# Shaping a nanobody against an Alicyclobacillus RNA 2',3'-cyclic phosphodiesterase

The target is an RNA 2',3'-cyclic phosphodiesterase from Alicyclobacillus, or possibly one domain of it. The binder is a 122-residue nanobody.

Target sequence: MTAVARLFIGVELDAAAKETLRRWQDRLRAWGVTARWTRAPLLHMTVLFLGEVPETDVDAVAAASTYMLAEEQAVVLTVDRLGMFWRNRILWAGTPPACAAEFARVHHRLAAGLRADLGLVIDDRPFQAHITLARDLHRPFPTDWLRHPGFPDAGFCMPVNALALFASERPAGQVVHRALVRLPFGRSAGRC

Starting nanobody: QVQLVESGGGSVQPGESLRLSCQASGRRGIPYAMAWYRQAPGKQRELVARISFVGDTEYGDSAWGRFTISRDNTRNTVYLQMTSLNVEDTAVYYCNGKIPKRVGTGDEDDYWGRGTQVTVSS

In silico complex, binder last:
Amino acid sequence: MTAVARLFIGVELDAAAKETLRRWQDRLRAWGVTARWTRAPLLHMTVLFLGEVPETDVDAVAAASTYMLAEEQAVVLTVDRLGMFWRNRILWAGTPPACAAEFARVHHRLAAGLRADLGLVIDDRPFQAHITLARDLHRPFPTDWLRHPGFPDAGFCMPVNALALFASERPAGQVVHRALVRLPFGRSAGRC
Amino acid sequence: QVQLVESGGGSVQPGESLRLSCQASGRRGIPYAMAWYRQAPGKQRELVARISFVGDTEYGDSAWGRFTISRDNTRNTVYLQMTSLNVEDTAVYYCNGKIPKRVGTGDEDDYWGRGTQVTVSS
């Protein structure tokens, strides 16, 4: 029986970005939003979910992904809005459409390349750029609260010069996203 | 297709050092596993060192304690640092790279460079 790793490719948020999102979570909580809040170490943006991959193939996935990104321009991540997937009860931080489109191009490049070069089975649902802040959201909330004078920050901007290949694991029953390897873009991001 | 181009070979005296380089390029991507093999005249090709994409290494018997393999994934390059060279190290050194055809099948393509000559003599 071959052991499997549950993999995704995503953006590793820096400490400043995570602190901004923590303040958003605290303010939403203080303003009465009830949900299961994402812990700071788990805050990330998924670019491509890969599902279960045999552990003996992780190295090949990393190499192929690096090859795909060698032709790609690095992206600046801008996070400036709140939203929800109400049907799924997910509260999220989101990007402007132009930023979402840049990450969608990267998503499609990686998915197409990994399917073609490795025969990897990848879900074809549309890409939606978002950072999950909470799950099990109890009620809809006004997403324009981000613009309220009492809201702590307007968001952040972060150059993304590399993605990471993550394994999603449950040591001792608690979810951890472990970064296995850095996946650099071929050209550096612009400035914020 | 992947091309592997070795460099850094040459003639040295016993006890000296050389650093071999192998750069991978081409349409199929970056080999997940790269290796150095060598073949002296009249001998079979033998493994010198192997390195995975994440950096795990394996050394052949002839290399232990004297040679170090490393890779720079941003340059798609693998290196072999050879120290304390002796005449028995004289051989053509070949770069090898592996790219899987499909995940989960074990099928893969092997790619080989043309080789670079290392000569150790007085």

The site is largely helical, spanning target residues Thr56 to Tyr67 plus Asp117 and Leu118. Around these lie loop residues Gly119 and Leu120 and strand residues Pro54, Leu180 and Val181.

Every structure and every change in binding described here is predicted, not measured. Numbering runs sequentially along each chain, without an antibody scheme. All mutations are in the nanobody, and each step is compared with the parent sequence, the best design up to that point.

## 1. p.Val54Ser

The starting nanobody cannot be placed reliably on the target, so Val54, in CDR2, has no assignable partners. The p.Val54Ser variant is predicted to leave the binder about as able to bind as before. Ser54 hydrogen-bonds to target Asp59, evidently to little effect, and the parent sequence stays.

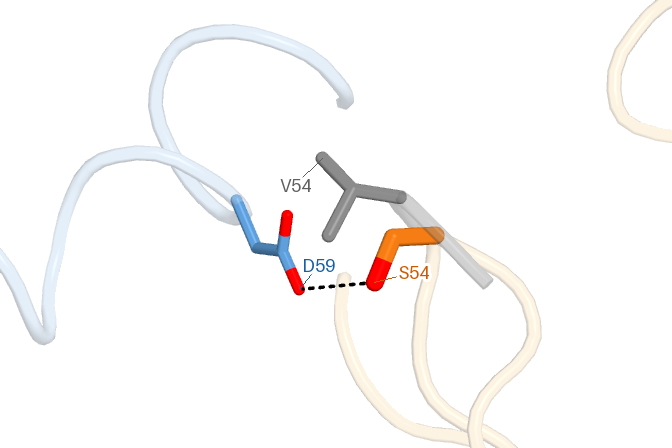
The p.Val54Ser mutation beside target Asp59, with the old side chain gray, the new one orange and target residues blue. Throughout, dashed lines are the polar contacts of just the one model drawn; the discussion ignores those that don't recur across predictions.

## 2. p.Gly26Pro and p.Phe53Leu

Gly26 in CDR1 and Phe53 in CDR2 change together, neither having defined contacts. The computed effect on binding is unfavorable, and both mutations are dropped. The variant also lacks a dependable binding position, so contacts cannot tell us why.

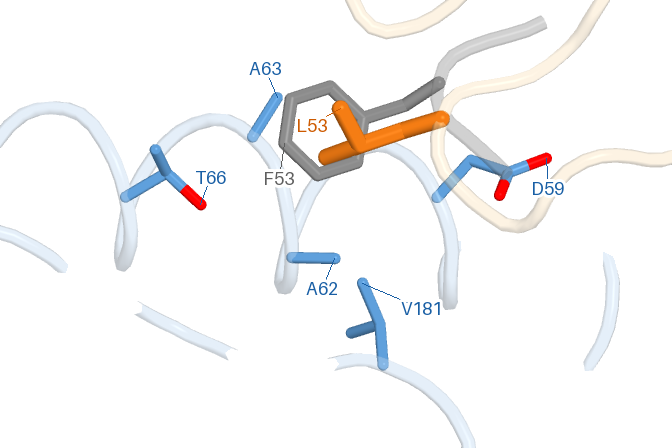
The p.Phe53Leu mutation with target Asp59, Ala62, Ala63, Thr66 and Val181.

## 3. p.Gly29Lys

Gly29, in CDR1, likewise has no known partners. The mutation has essentially no effect on predicted binding. Lys29 rests against target Asp117, a chemically reasonable neighbor, but it is not carried forward.

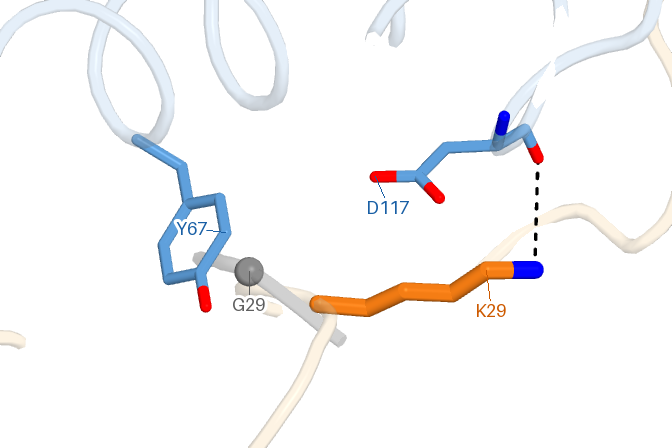
The p.Gly29Lys mutation with target Tyr67 and Asp117.

## 4. p.Ser52Leu

Ser52 is a small polar CDR2 residue whose contacts are undefined. With p.Ser52Leu, the binder is predicted to hold the target far more firmly, and this becomes the parent sequence.

Leu52 lies against target Asp59, and the nanobody now has a defined position, with CDR1 and CDR2 along the helix. Leucine's nonpolar bulk probably helps seat CDR2, where the following residues hydrogen-bond to the same aspartate.

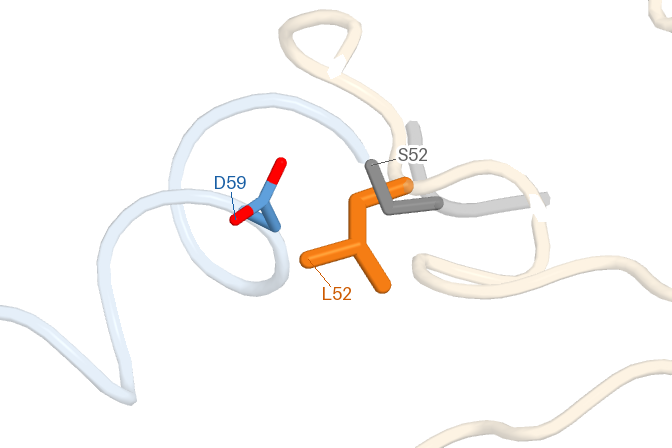
The p.Ser52Leu mutation beside target Asp59.

## 5. p.Arg102Thr

Arg102, in CDR3, only grazes target Leu118 and Gly119. With p.Arg102Thr, the modelled binder appears to bind much less tightly, so arginine stays.

Thr102 grazes the same residues, and binder Val103 gains contact with target Leu120. The contacts do not explain the loss, though removing a positive charge near an acidic site may contribute.

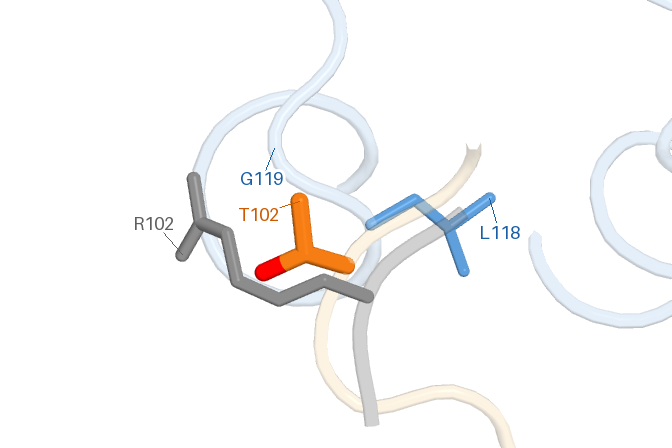
The p.Arg102Thr mutation with target Leu118 and Gly119.

## 6. p.Tyr32Glu

Tyr32, in CDR1, sits against target Asp59 and Ala60. This variant is one to drop, with far worse predicted binding. The nanobody can no longer be placed reliably. Glutamate removes the aromatic surface and would bring negative charge toward target Asp59, and either could be responsible.

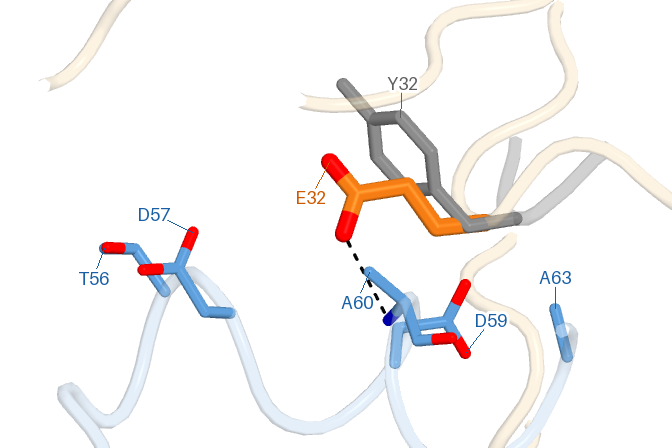
The p.Tyr32Glu mutation with target Thr56, Asp57, Asp59, Ala60 and Ala63.

## 7. p.Val54Thr

Val54 now makes a backbone hydrogen bond to target Asp59 and nestles against that residue, Leu180 and Val181. The p.Val54Thr variant is expected to be less able to bind, and is set aside.

Thr54 adds a hydrogen bond to target Asp59 but loses Leu180, while binder Val103 meets target Leu120. Threonine is nearly valine's shape, so the polar group is probably a poor trade for nonpolar contact here.

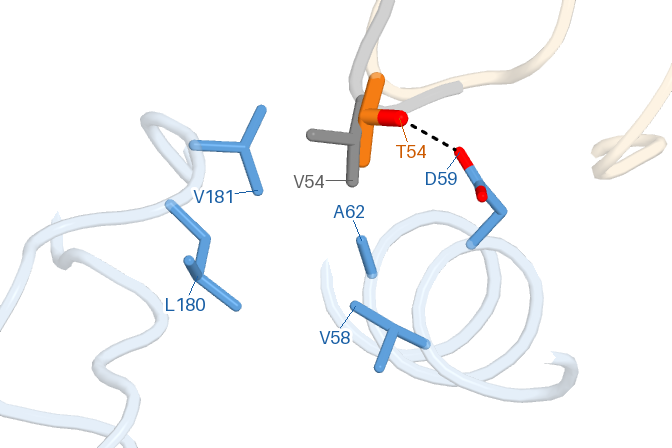
The p.Val54Thr mutation with target Val58, Asp59, Ala62, Leu180 and Val181.

## 8. p.Gly29Val

Gly29 makes only glancing contact with target Tyr67. The computed effect of p.Gly29Val is strongly unfavorable, and glycine stays.

Val29 is no better engaged. Binder Arg27 loses its backbone hydrogen bond to target Tyr67, although binder Arg28 gains a salt bridge to target Asp117 and binder Val103 reaches target Leu120. CDR1 seems to rearrange, perhaps because it needs a backbone shape that glycine adopts most easily.

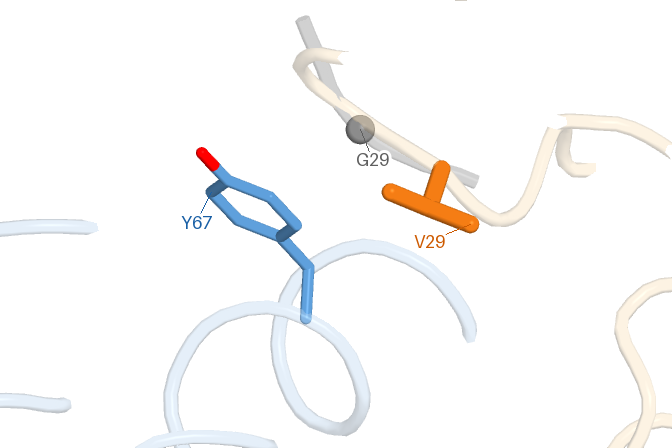
The p.Gly29Val mutation near target Tyr67, with the old binder superposed on the new pose.

## 9. p.Gly29Asn

The same glycine, at the fringe of target Tyr67, becomes asparagine. This weakens predicted binding and is not kept.

Asn29 also just brushes the tyrosine. Binder Arg28 gains target Tyr67 and a salt bridge to Asp117, and binder Val103 gains target Leu120. However, binder Arg27 loses its hydrogen bond and binder Val54 leaves target Val181. Asparagine tolerates glycine-like backbone angles better than valine, which may explain the milder penalty.

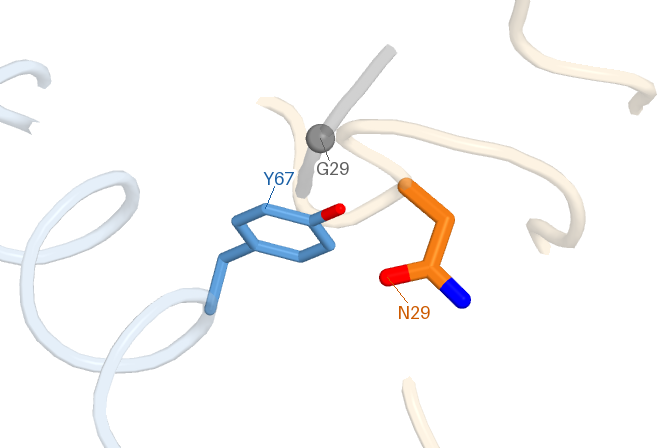
The p.Gly29Asn mutation near target Tyr67.

## 10. p.Arg27Val and p.Lys101Arg

Arg27, in CDR1, has its backbone hydrogen bond to target Tyr67, while Lys101, in CDR3, skims target Asp117. With both mutations, the binder is predicted to hold the target far less firmly, and the parent sequence stands.

Val27 preserves the bond, Arg101 skims target Asp117 and Leu118, and binder Val103 gains target Leu120. These contacts do not account for the loss, and neither mutation can be singled out.

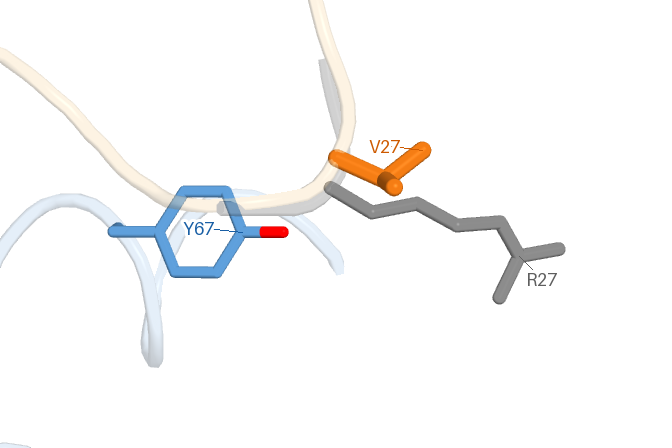
The p.Arg27Val mutation beside target Tyr67.

## 11. p.Gly29Arg and p.Phe53Leu

Gly29 lightly touches target Tyr67. Phe53 spreads across target Asp59, Ala62, Ala63 and Thr66, with a backbone hydrogen bond to Asp59. With this pair, the modelled binder appears to bind much less tightly, and both are discarded.

No reliable binding position remains. Leucine may cover the helix less well than the flat ring, but losing glycine could matter as much.

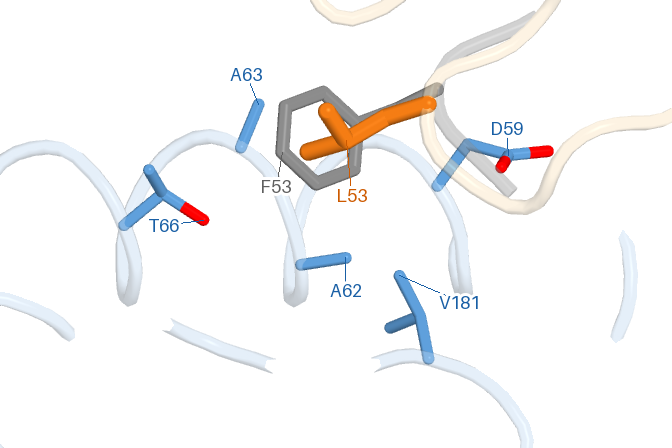
The p.Phe53Leu mutation with target Asp59, Ala62, Ala63, Thr66 and Val181.

## 12. p.Val54Leu and p.Lys101Arg

Val54 contacts target Asp59, Leu180 and Val181, and Lys101 is at the edge of target Asp117. This variant is a keeper, with better predicted binding, and both mutations enter the parent sequence.

Leu54 retains the backbone bond to target Asp59 and trades Leu180 for Ala62, while Arg101 only brushes target Asp117 and Leu118. Leucine may fit better between helix and strand, but neither mutation is tested alone, so the credit stays with the pair.

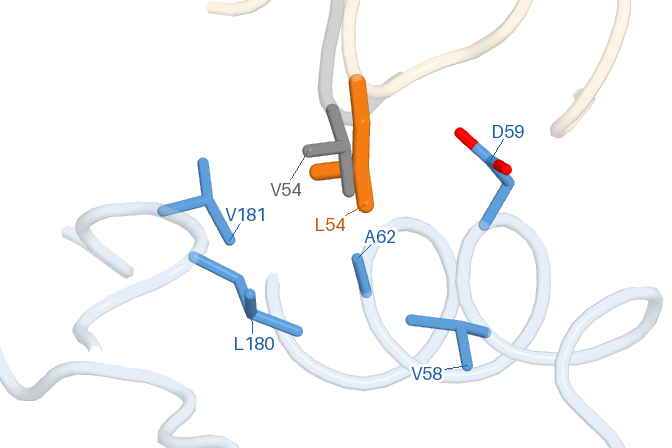
The p.Val54Leu mutation with target Val58, Asp59, Ala62, Leu180 and Val181.

## 13. p.Gly29Lys

Gly29 still sits at the margin of target Tyr67. On this parent sequence, p.Gly29Lys is predicted to leave the binder less able to bind, and it is rejected.

Lys29 grazes target Tyr67 and Asp117, and binder Arg28 gains a backbone hydrogen bond to the tyrosine. The neutral result in step 3 may simply reflect that there was no settled interface to disturb.

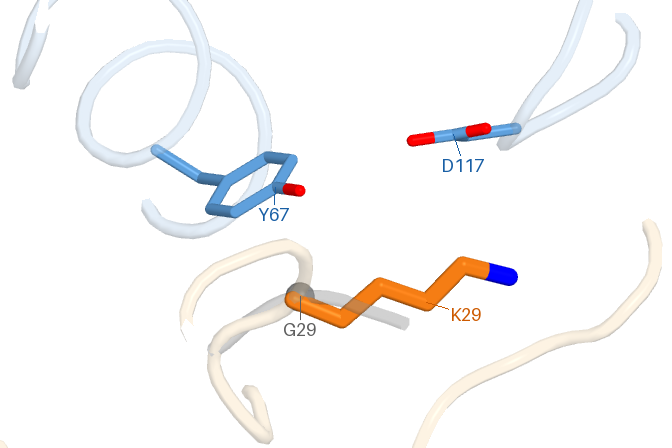
The p.Gly29Lys mutation with target Tyr67 and Asp117.

## 14. p.Ile30Val and p.Leu54Met

Ile30, in CDR1, leans on target Ala63, Thr66 and Tyr67, while Leu54 meets target Asp59, Ala62 and Val181. The computed effect on binding is unfavorable, so neither is kept.

Val30 retains only a faint contact with target Ala63. Met54 keeps leucine's contacts and adds target Val58, and binder Val103 reaches target Pro54. Shortening residue 30 looks the likelier cause, though the mutations are not separated.

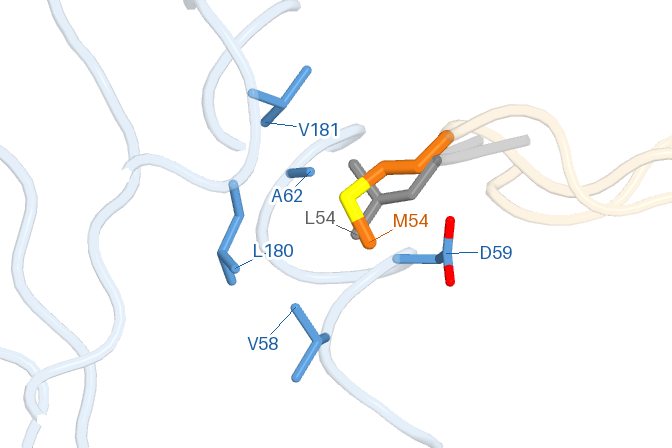
The p.Leu54Met mutation with target Val58, Asp59, Ala62, Leu180 and Val181.

## 15. p.Leu52Asp

Leu52 rests on target Asp59. The mutation sharply weakens predicted binding, and leucine stays. Asp52 still touches that aspartate, putting like charges close together, and binder Leu54 loses target Ala62. Repulsion probably unsettles CDR2. Since serine also fares poorly here, losing nonpolar bulk may contribute too.

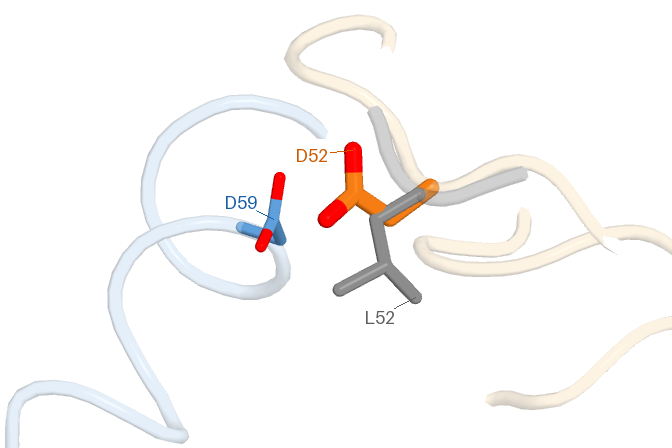
The p.Leu52Asp mutation beside target Asp59.

## 16. p.Pro100Arg

Pro100, in CDR3, lies against target Ala60 and Leu118. With p.Pro100Arg, the binder is expected to hold the target more firmly, and this becomes the parent sequence.

Arg100 keeps those contacts and adds a salt bridge to target Asp57 and a hydrogen bond to the backbone of target Thr56. Its aliphatic stem probably stands in for proline while its charged tip reaches new partners.

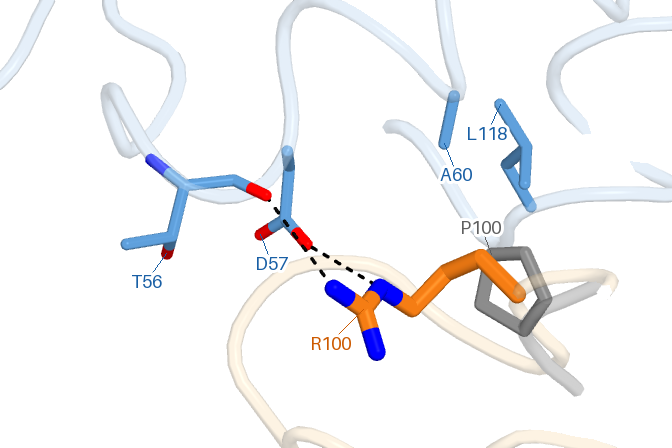
The p.Pro100Arg mutation with target Thr56, Asp57, Ala60 and Leu118.

## 17. p.Leu54Lys

Leu54 contacts target Asp59, Ala62 and Val181 and makes the backbone bond to Asp59. With p.Leu54Lys, the modelled binder appears to bind less tightly, so leucine stays.

Lys54 gains target Val58 and a salt bridge to Asp59 but loses Ala62. Binder Phe53 reaches target Val181, while binder Asp56 comes close to the like-charged target Asp59. As with threonine, a polar interaction seems not to repay a poorer nonpolar fit.

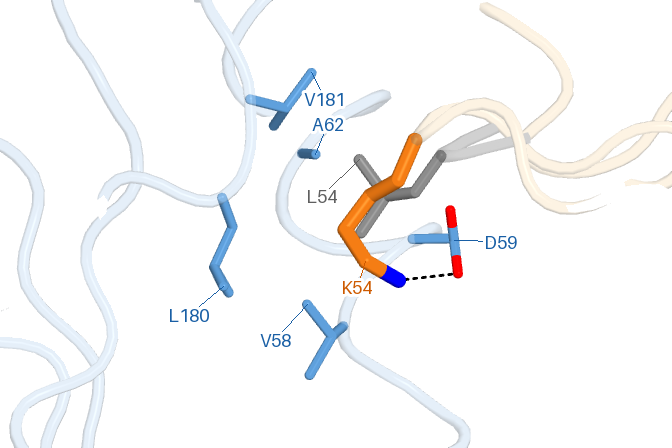
The p.Leu54Lys mutation with target Val58, Asp59, Ala62, Leu180 and Val181.

## 18. p.Gly29Tyr

Gly29, in slight contact with target Tyr67, is replaced by an aromatic residue. This variant is dropped, as its predicted binding is worse.

Tyr29 hardly engages target Tyr67, although binder Arg28 gains a backbone hydrogen bond to it and binder Val103 meets target Pro54. The contacts do not explain the loss, but a loop that prefers glycine would.

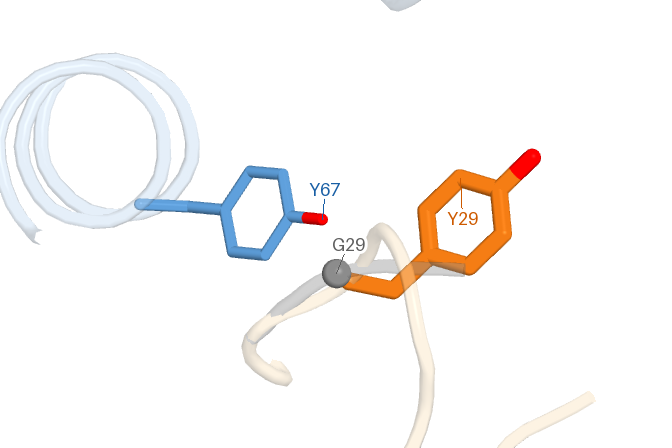
The p.Gly29Tyr mutation near target Tyr67.

## The resulting design

The best design comes from step 16 and carries p.Ser52Leu, p.Val54Leu, p.Pro100Arg and p.Lys101Arg. It is predicted to bind far better than the starting nanobody, through a confidently modelled interface.

Final nanobody: QVQLVESGGGSVQPGESLRLSCQASGRRGIPYAMAWYRQAPGKQRELVARILFLGDTEYGDSAWGRFTISRDNTRNTVYLQMTSLNVEDTAVYYCNGKIRRRVGTGDEDDYWGRGTQVTVSS

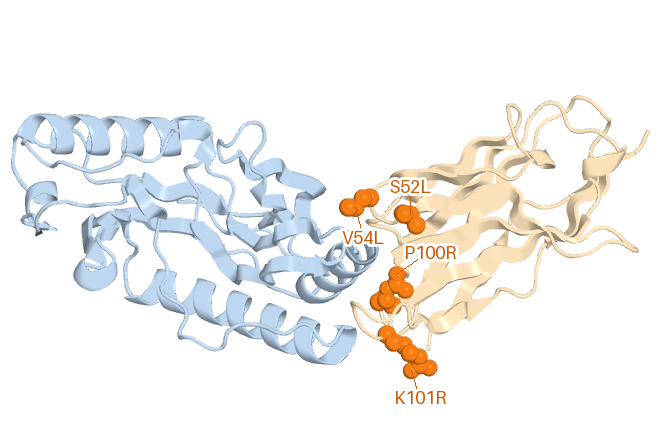
The whole final complex, with the target pale blue, the binder pale orange and side chains that differ from the start as orange spheres.

## What this target wants

The predictions favor nonpolar and aromatic side chains along the target helix. In CDR2, that means Leu52 against target Asp59, Phe53 across the helix face and Leu54 between target Ala62 and Val181, with the backbone hydrogen-bonding to Asp59. In CDR1, Tyr32 covers target Asp59 and Ala60, Ile30 reaches from target Ala63 to Tyr67, and Arg27 makes a backbone bond to that tyrosine. Support for Phe53, Leu54, Ile30 and Arg27 comes partly or wholly from paired mutations.

In CDR3, they favor a long, positive residue at position 100 to reach target Asp57, and keeping Arg102 despite its slight contacts. Binder Val103 sits against target Asp57, Leu118 and Leu120, with a backbone-to-backbone bond to Leu118, and binder Gly104 adds a backbone bond to target Asp57. Neither position is varied.

The predictions argue against acidic residues at binder positions 32 and 52, against replacing Gly29 once the interface has formed, and against threonine or lysine at position 54, even though each offers target Asp59 an extra polar bond.